# Side-chain chemistry of a nanobody against an archaeal CoA-binding protein

How does a binder cover a surface that is partly greasy and partly charged? On this target, a CoA-binding domain-containing protein from Archaea, the site spans helices and loops where leucine, valine and proline lie among small hydroxyl side chains, lysines and glutamates. Burying nonpolar surface is generally favorable, but a polar group stripped of its water needs a new partner.

Target sequence: MQKTIAVIGASADRQKFGNKAVRAYKEKGWKVFPVNLKEKEIEGLKCYASILDLPGKPDRVSVYLPPTVTLSLIPELRKAKVKEVILNPGAESDELIAALKKKGIKPIMICSIRAIGVDPDAM

Starting nanobody: EVQLVESGGGLVQPGGSLTLSCAASGFTVSNAVMAWYRQAPGKKRELVAYINRRGDTGYMKSVKGRFTISRDNAKNSVYLQMNSLRAEDTAVYYCAAYDFLDMEEYWGQGTLVTVSS

Predicted complex (target, then binder):
């Protein structure tokens, strides 16, 4: 079975890490669900306005949003039954980590691109 | 050009009240997550309150029940009503926005609130 990832805060801007993550996971053979409110398509892939709109549960959820924005999305993450989220560098805060834990969502503070053996600077 | 302009800061006695305002231009506040942060001397900047596009709000524990964030879409502005002020609320308060249309984070210049007897 092909592994799936949701990239919350995916971007059409190829200089942003939310775009690099989409490209990196696509190159590594994952099925990628970009999540972005504005875009209909990112890197040739259908883009979804919300984690709730995905056609299935992703195996991995990676976040490229400011911590305040992610705090405001916790109700949607819970409704989607997300159990873990990757908070990439710059996406974490003490408040967000505590709020996720209290709601039963495990925060993982890593770079999701490096987690699959890809150098983000090469993207 | 995006701008966030804070106002309403000042000197107030403990137990008093202030209303901070943040007037936004260059984007629509209803398309953003709007937040108030504060930074006291020698301390890290910390989140105080936020309001998302749906109108859901959140507050830091020490201000919950005393502070209220609100949004006026017609005036393209966000407010922080601060009641029952304490000395530890003394800080520079910053308005911040994450606009979902351009996926950028914006910051105001800050307004000083001093709570002192």
């Amino acid at each position: 079975m092909q592994k799936t990832i949701a990239v919350i805060g995916a971007s059409a801007d190829r200089q942003k890490f939310g775009n690099k993550a989409v490209r990196a996971y696509k190159e590594k053979g994952w099925k990628v669900f970009p999540v972005n409110l504005k875009e209909k398509e990112i890197e040739g892939l259908k883009c979804y306005a919300s984690i709730l709109d995905l056609p299935g549960k992703p195996d991995r959820v990676s976040v490229y949003l400011p911590p305040t924005v992610t705090l405001s999305l916790i109700p949607e993450l819970r409704k989607a039954k997300v159990k873990e989220v990757i908070l990439n560098p710059g996406a974490e805060s003490d408040e967000l980590i505590a709020a996720l834990k209290k709601k039963g969502i495990k925060p993982i503070m890593i770079c999701s691109i490096r987690a699959i053996g890809v150098d983000p600077d090469a993207m | 050009e995006v701008q966030l302009v804070e106002s309403g800061g000042g000197l107030v006695q403990p137990g008093g009240s202030l209303t901070l305002s943040c007037a936004a231009s260059g984007f629509t506040v209803s398309n953003a997550v709007m937040a108030w942060y504060r930074q006291a001397p020698g301390k890290k900047r910390e989140l105080v309150a936020y309001i998302n596009r749906r109108g859901d709000t959140g507050y830091m524990k020490s201000v919950k029940g005393r502070f209220t964030i609100s949004r006026d879409n017609a005036k393209n502005s966000v407010y922080l009503q601060m009641n029952s002020l304490r000395a530890e609320d003394t800080a520079v308060y910053y308005c911040a926005a994450y606009d979902f249309l351009d996926m950028e984070e914006y910051w105001g210049q800050g307004t000083l609130v001093t709570v002192s007897s």

All structures and binding outcomes here come from computation, and none has been measured. Numbering runs sequentially along each chain and follows no antibody scheme. Each round makes a replacement in the template, the best nanobody so far, whose three variable loops are called CDR1, CDR2 and CDR3.

Round 1. In silico, the R54T variant's affinity is on par with the starting design's. In CDR2, R54 forms a salt bridge with target E76, whereas the shorter threonine finds no lasting partner. The bridge seems to add little, perhaps because water competes well for both charges. The template stays as it is.

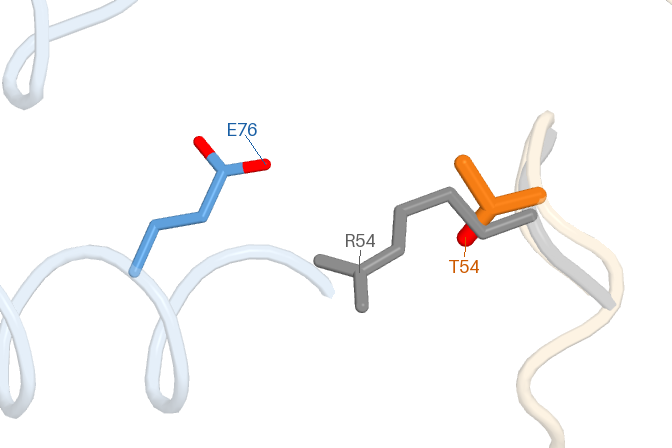
R54T beside target E76, with the old side chain in gray, the new one in orange and the target in blue. These views use one predicted model apiece and draw its polar contacts as dashes; the description keeps to bonds found in a majority of the models.

Round 2. The T28S replacement is predicted to spare affinity for the target. Neither threonine nor serine keeps a contact with the target from this CDR1 position, so the missing methyl group probably goes unnoticed. The template keeps T28.

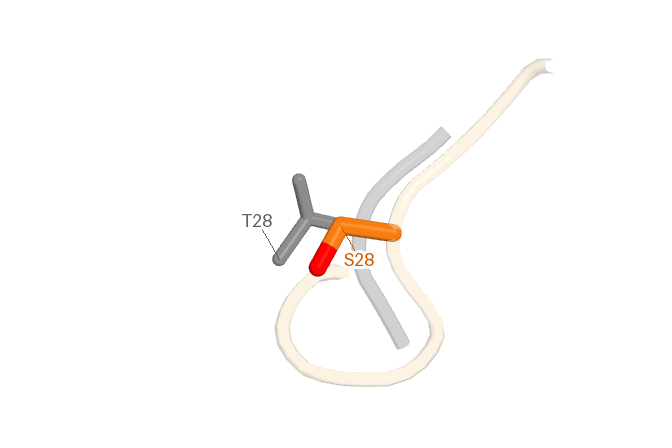
T28S, with no target residue near enough to be drawn.

Round 3. Modelling E104Q suggests essentially unchanged binding. E104 in CDR3 makes a salt bridge with target K16, which the similarly sized but neutral glutamine only grazes. This charge pair also appears dispensable, and the replacement is not carried forward.

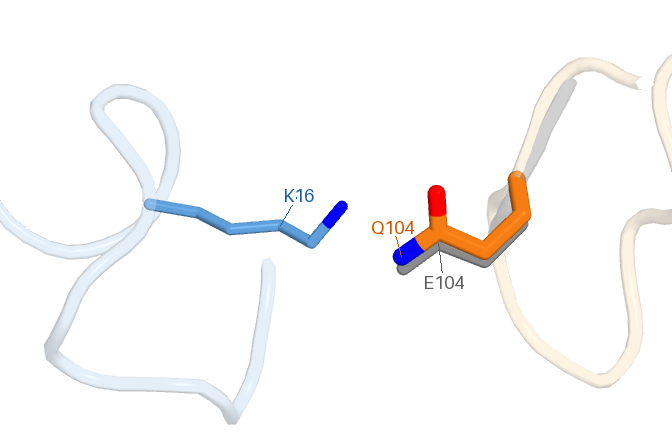
E104Q beside target K16.

Round 4. Predicted binding after E105W improves greatly. The CDR3 glutamate rests against target P66, while tryptophan spreads across target P66, T68 and V69. A broad ring plausibly suits this largely nonpolar patch better than a carboxylate, which is costly to bury. The surrounding interface shifts too: binder L47 meets target T68, binder D56 meets target P75, and the backbone of binder F100 hydrogen-bonds to target N36. Meanwhile, binder L101 loses its backbone hydrogen bond to target K38, and binder M103 leaves target S11. This variant becomes the template.

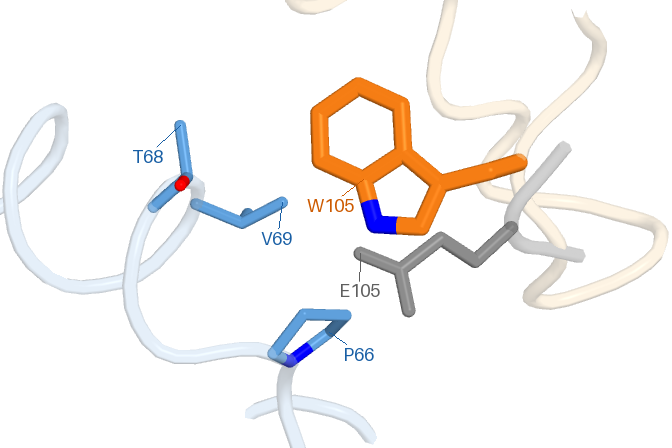
E105W with target P66, T68 and V69.

Round 5. The Y98F variant's computed affinity increases. Both rings at this CDR3 position lie against target L65, P66 and V69, so the contacts alone do not explain the gain. One reasonable inference is that tyrosine's hydroxyl is poorly accommodated among these nonpolar neighbors. F98 joins W105 in the template.

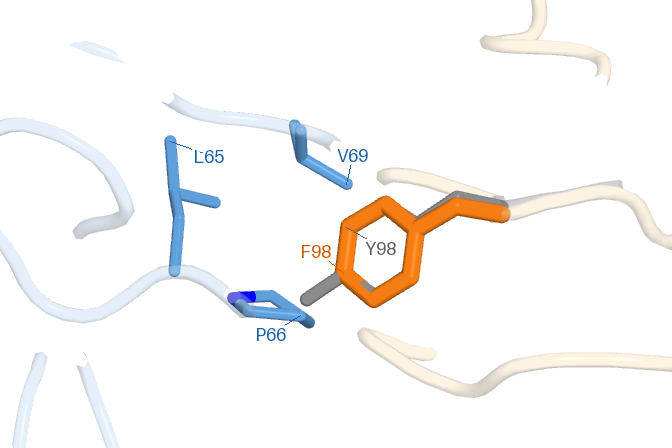
Y98F with target L65, P66 and V69.

Round 6. The model suggests that D99W leaves affinity far lower than before. In the template, D99 of CDR3 forms a salt bridge with target K38. Tryptophan hardly reaches that lysine, and the backbone hydrogen bond from binder F100 to target N36 disappears. The cause could be the lost charge, a loop disturbed by the bulky ring, or both. D99 stays.

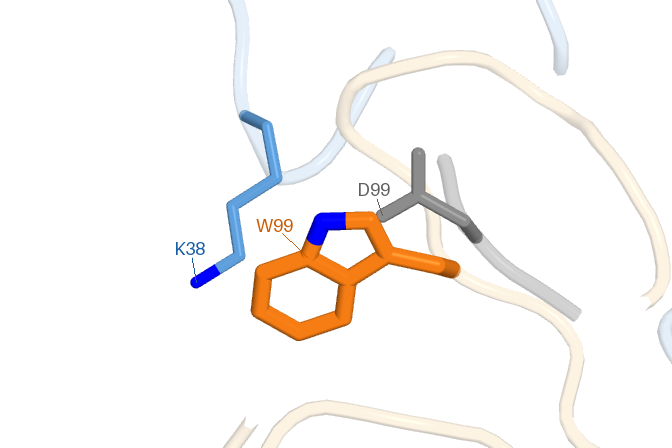
D99W beside target K38.

Round 7. In silico, L101I matches the template's affinity closely. Leucine at this CDR3 position leans on target K38, and its isomer isoleucine touches target E39 as well. Extra contact between a hydrocarbon and a charged residue apparently brings little, and the template retains L101.

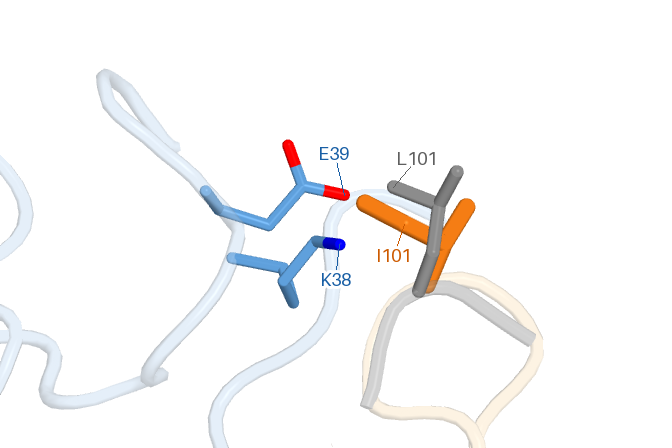
L101I with target K38 and E39.

Round 8. The M103Q replacement compromises predicted affinity. Methionine in CDR3 sits against target G9, whereas glutamine hydrogen-bonds to the backbone of target G9 and A10. Elsewhere, binder V33 parts from target V69, and binder W105 from target P66. The new bonds probably fail to repay the cost of dehydrating an amide and loosening the packing. M103 is kept.

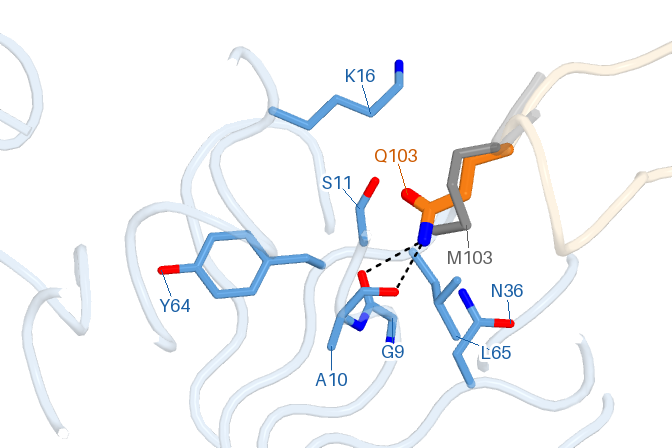
M103Q among target G9, A10, S11, K16, N36, Y64 and L65.

Round 9. Modelling Y50V suggests poorer binding. Y50 in CDR2 covers target T68, L71 and S72 and hydrogen-bonds to the backbone of that leucine. Valine reaches only target S72. Binder W105 also loses target P66, although binder F100 gains packing against target N36. Valine seems too short to stand in for the ring and its hydroxyl, so Y50 remains.

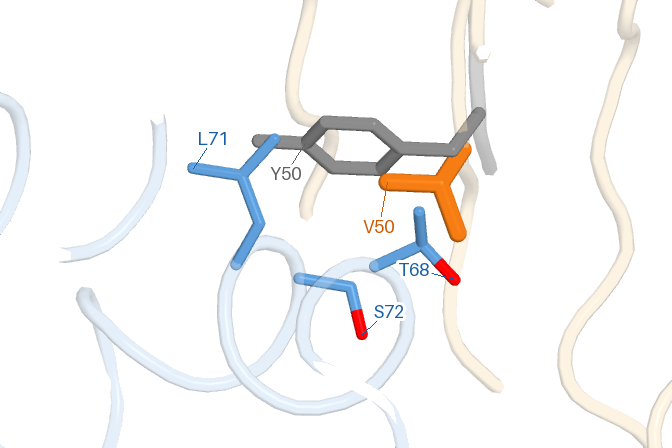
Y50V with target T68, L71 and S72.

Round 10. Predicted binding after R54Y remains comparable. In this template, the CDR2 arginine lies against target E76 but also near the positive charge of target K79. Tyrosine keeps the former contact and removes the like-charge pairing, while binder N52 loses its packing against target S72. Small gains and losses may cancel, and the template is unchanged.

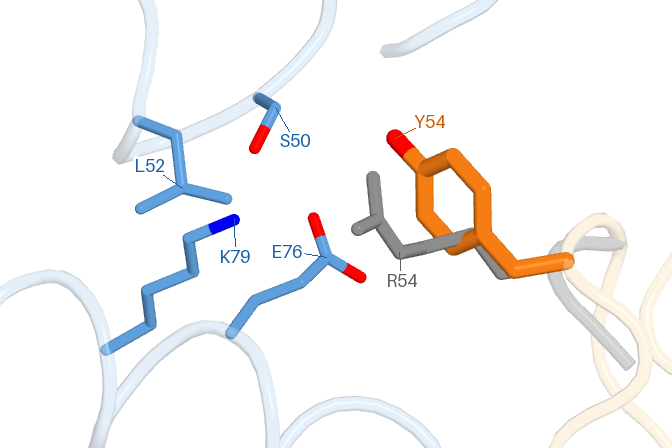
R54Y with target S50, L52, E76 and K79.

Round 11. The Y50L variant's computed affinity decreases sharply. Like valine, leucine touches only target S72, giving up target T68, L71 and the backbone hydrogen bond. Binder V33 also loses target V69. Hydrophobicity alone appears insufficient at this CDR2 position, though the contacts do not clearly explain why leucine costs more than valine. Tyrosine stays.

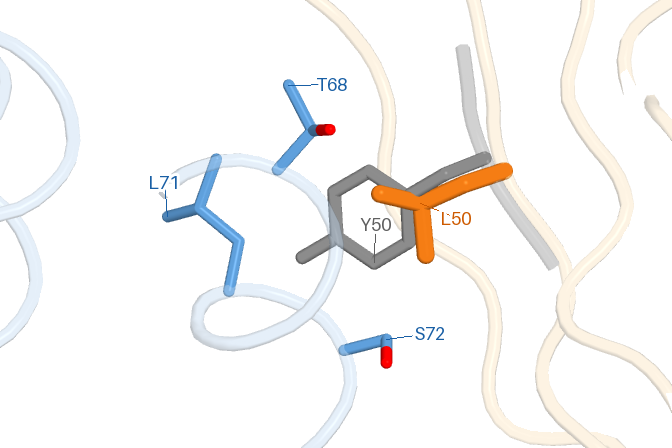
Y50L with target T68, L71 and S72.

Round 12. The model suggests that Y50K leaves affinity far below the template's. No reliable bound arrangement emerges for this variant, so its contacts cannot be described. A flexible, charged lysine is presumably a poor substitute for a ring lying across target T68, L71 and S72. The template again keeps Y50.

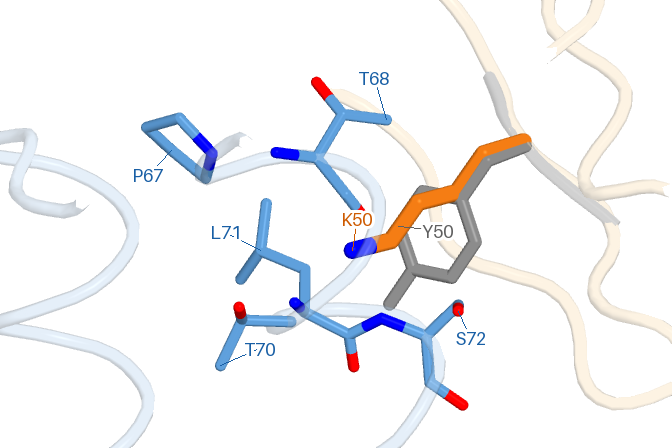
Y50K laid onto the template's pose, with target P67, T68, T70, L71 and S72.

Round 13. In silico, the F100L variant's affinity improves over the template's. F100 in CDR3 contacts target L37, K38 and V69, and its backbone hydrogen-bonds to target N36. Leucine keeps only target L37, but binder L101 now reaches that residue too, and binder M103 meets target L65. Binder Y50 loses target T68, binder W105 loses target V69, and the salt bridge from binder D99 to target K38 opens. These contacts do not readily explain the gain, although a smaller side chain may let the loop settle against the target's leucines. The opened bridge also suggests that the D99W penalty involves more than a lost charge pair. L100 enters the template.

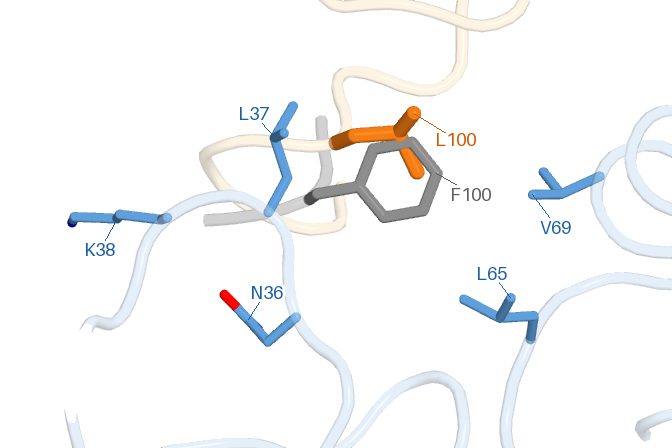
F100L with target N36, L37, K38, L65 and V69.

Round 14. The R54E replacement is expected to compromise affinity. The CDR2 arginine here touches target E76 and forms a salt bridge with it, whereas glutamate sets one negative charge beside another. Since neutral threonine and tyrosine are tolerated in earlier templates, repulsion is a likelier cause than the missing bridge. R54 is retained.

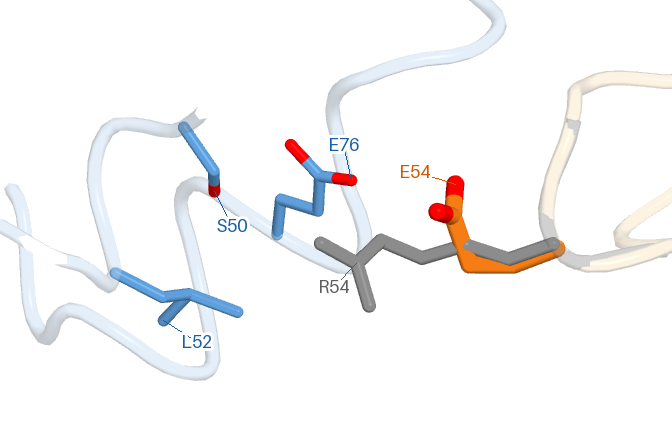
R54E with target S50, L52 and E76.

Round 15. Modelling R53V points to poorer binding. Both side chains touch target L37 from CDR2, so the differences lie elsewhere. Binder V33, D56 and L101 lose target S72, P75 and L37, respectively. In exchange, binder Y50 regains target T68, and binder L100 picks up target K38 and a backbone hydrogen bond to target N36. This mixed rearrangement offers no clear explanation. R53 stays.

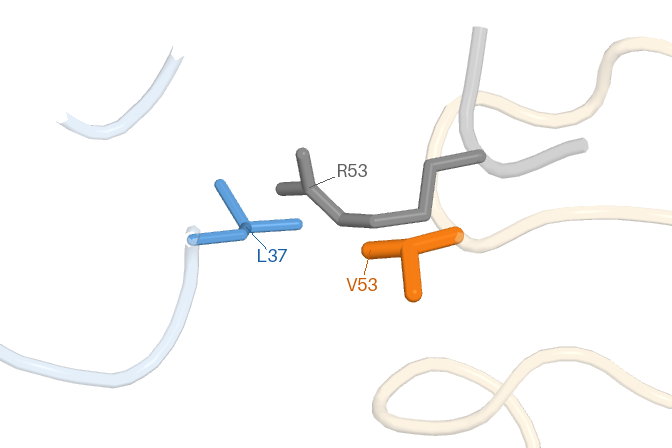
R53V beside target L37.

Round 16. Predicted binding after V33L deteriorates severely. Valine in CDR1 fits against target V69 and S72, while the longer leucine shifts to target T68 and V69. Binder Y50 gains target T68 as binder W105 loses it, and binder D56 leaves target P75. The extra bulk may crowd a closely fitted region and displace its neighbors. The template keeps V33.

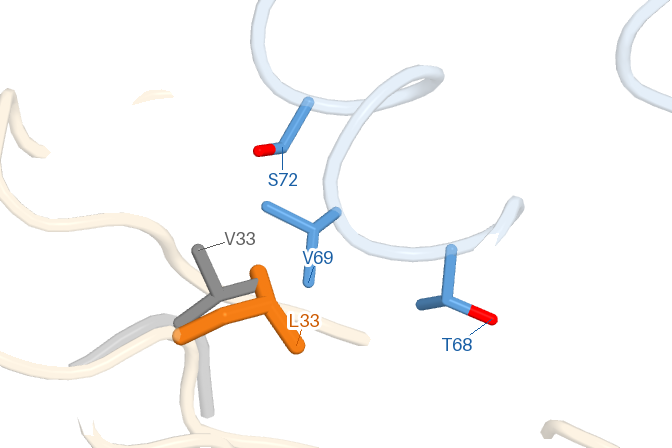
V33L with target T68, V69 and S72.

The best design overall is Y98F+F100L+E105W. It is predicted to bind far better than the starting nanobody, and its interface is modelled with confidence.

Final sequence: EVQLVESGGGLVQPGGSLTLSCAASGFTVSNAVMAWYRQAPGKKRELVAYINRRGDTGYMKSVKGRFTISRDNAKNSVYLQMNSLRAEDTAVYYCAAFDLLDMEWYWGQGTLVTVSS

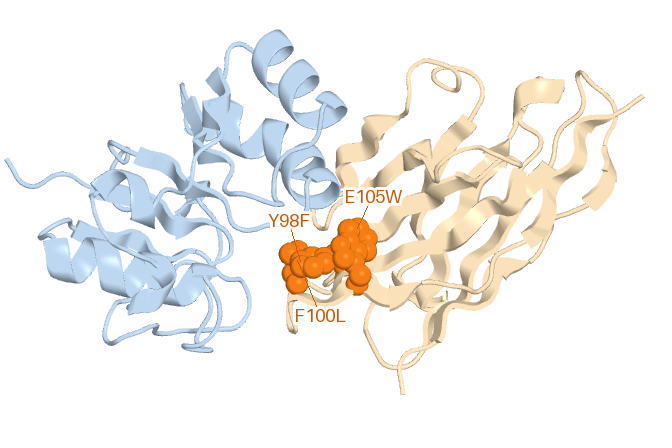
The final complex, with the target in pale blue, the binder in pale orange and the side chains of Y98F+F100L+E105W as orange spheres.

The predictions favor a binder that covers the target's P66, T68 and V69 patch with aromatic side chains: tryptophan at binder position 105 and phenylalanine rather than tyrosine at 98. Along the target helix bearing L71 and S72, they favor tyrosine at binder position 50 and a compact valine at 33. Hydrogen bonds from binder Y37 to target T68 and from binder N52 to the backbone of target S72 accompany this packing, though neither binder position is varied. Against the target's loops, the preferred binder residues are leucine at 100, methionine at 103 and arginine at 53.

Binder positions 28, 101 and 104 tolerate the conservative replacements tried, and 54 accepts threonine or tyrosine. The predictions argue against an aliphatic or lysine side chain at 50, extra bulk at 33, tryptophan at 99, a polar amide at 103, valine at 53, and a negative charge at 54 facing target E76.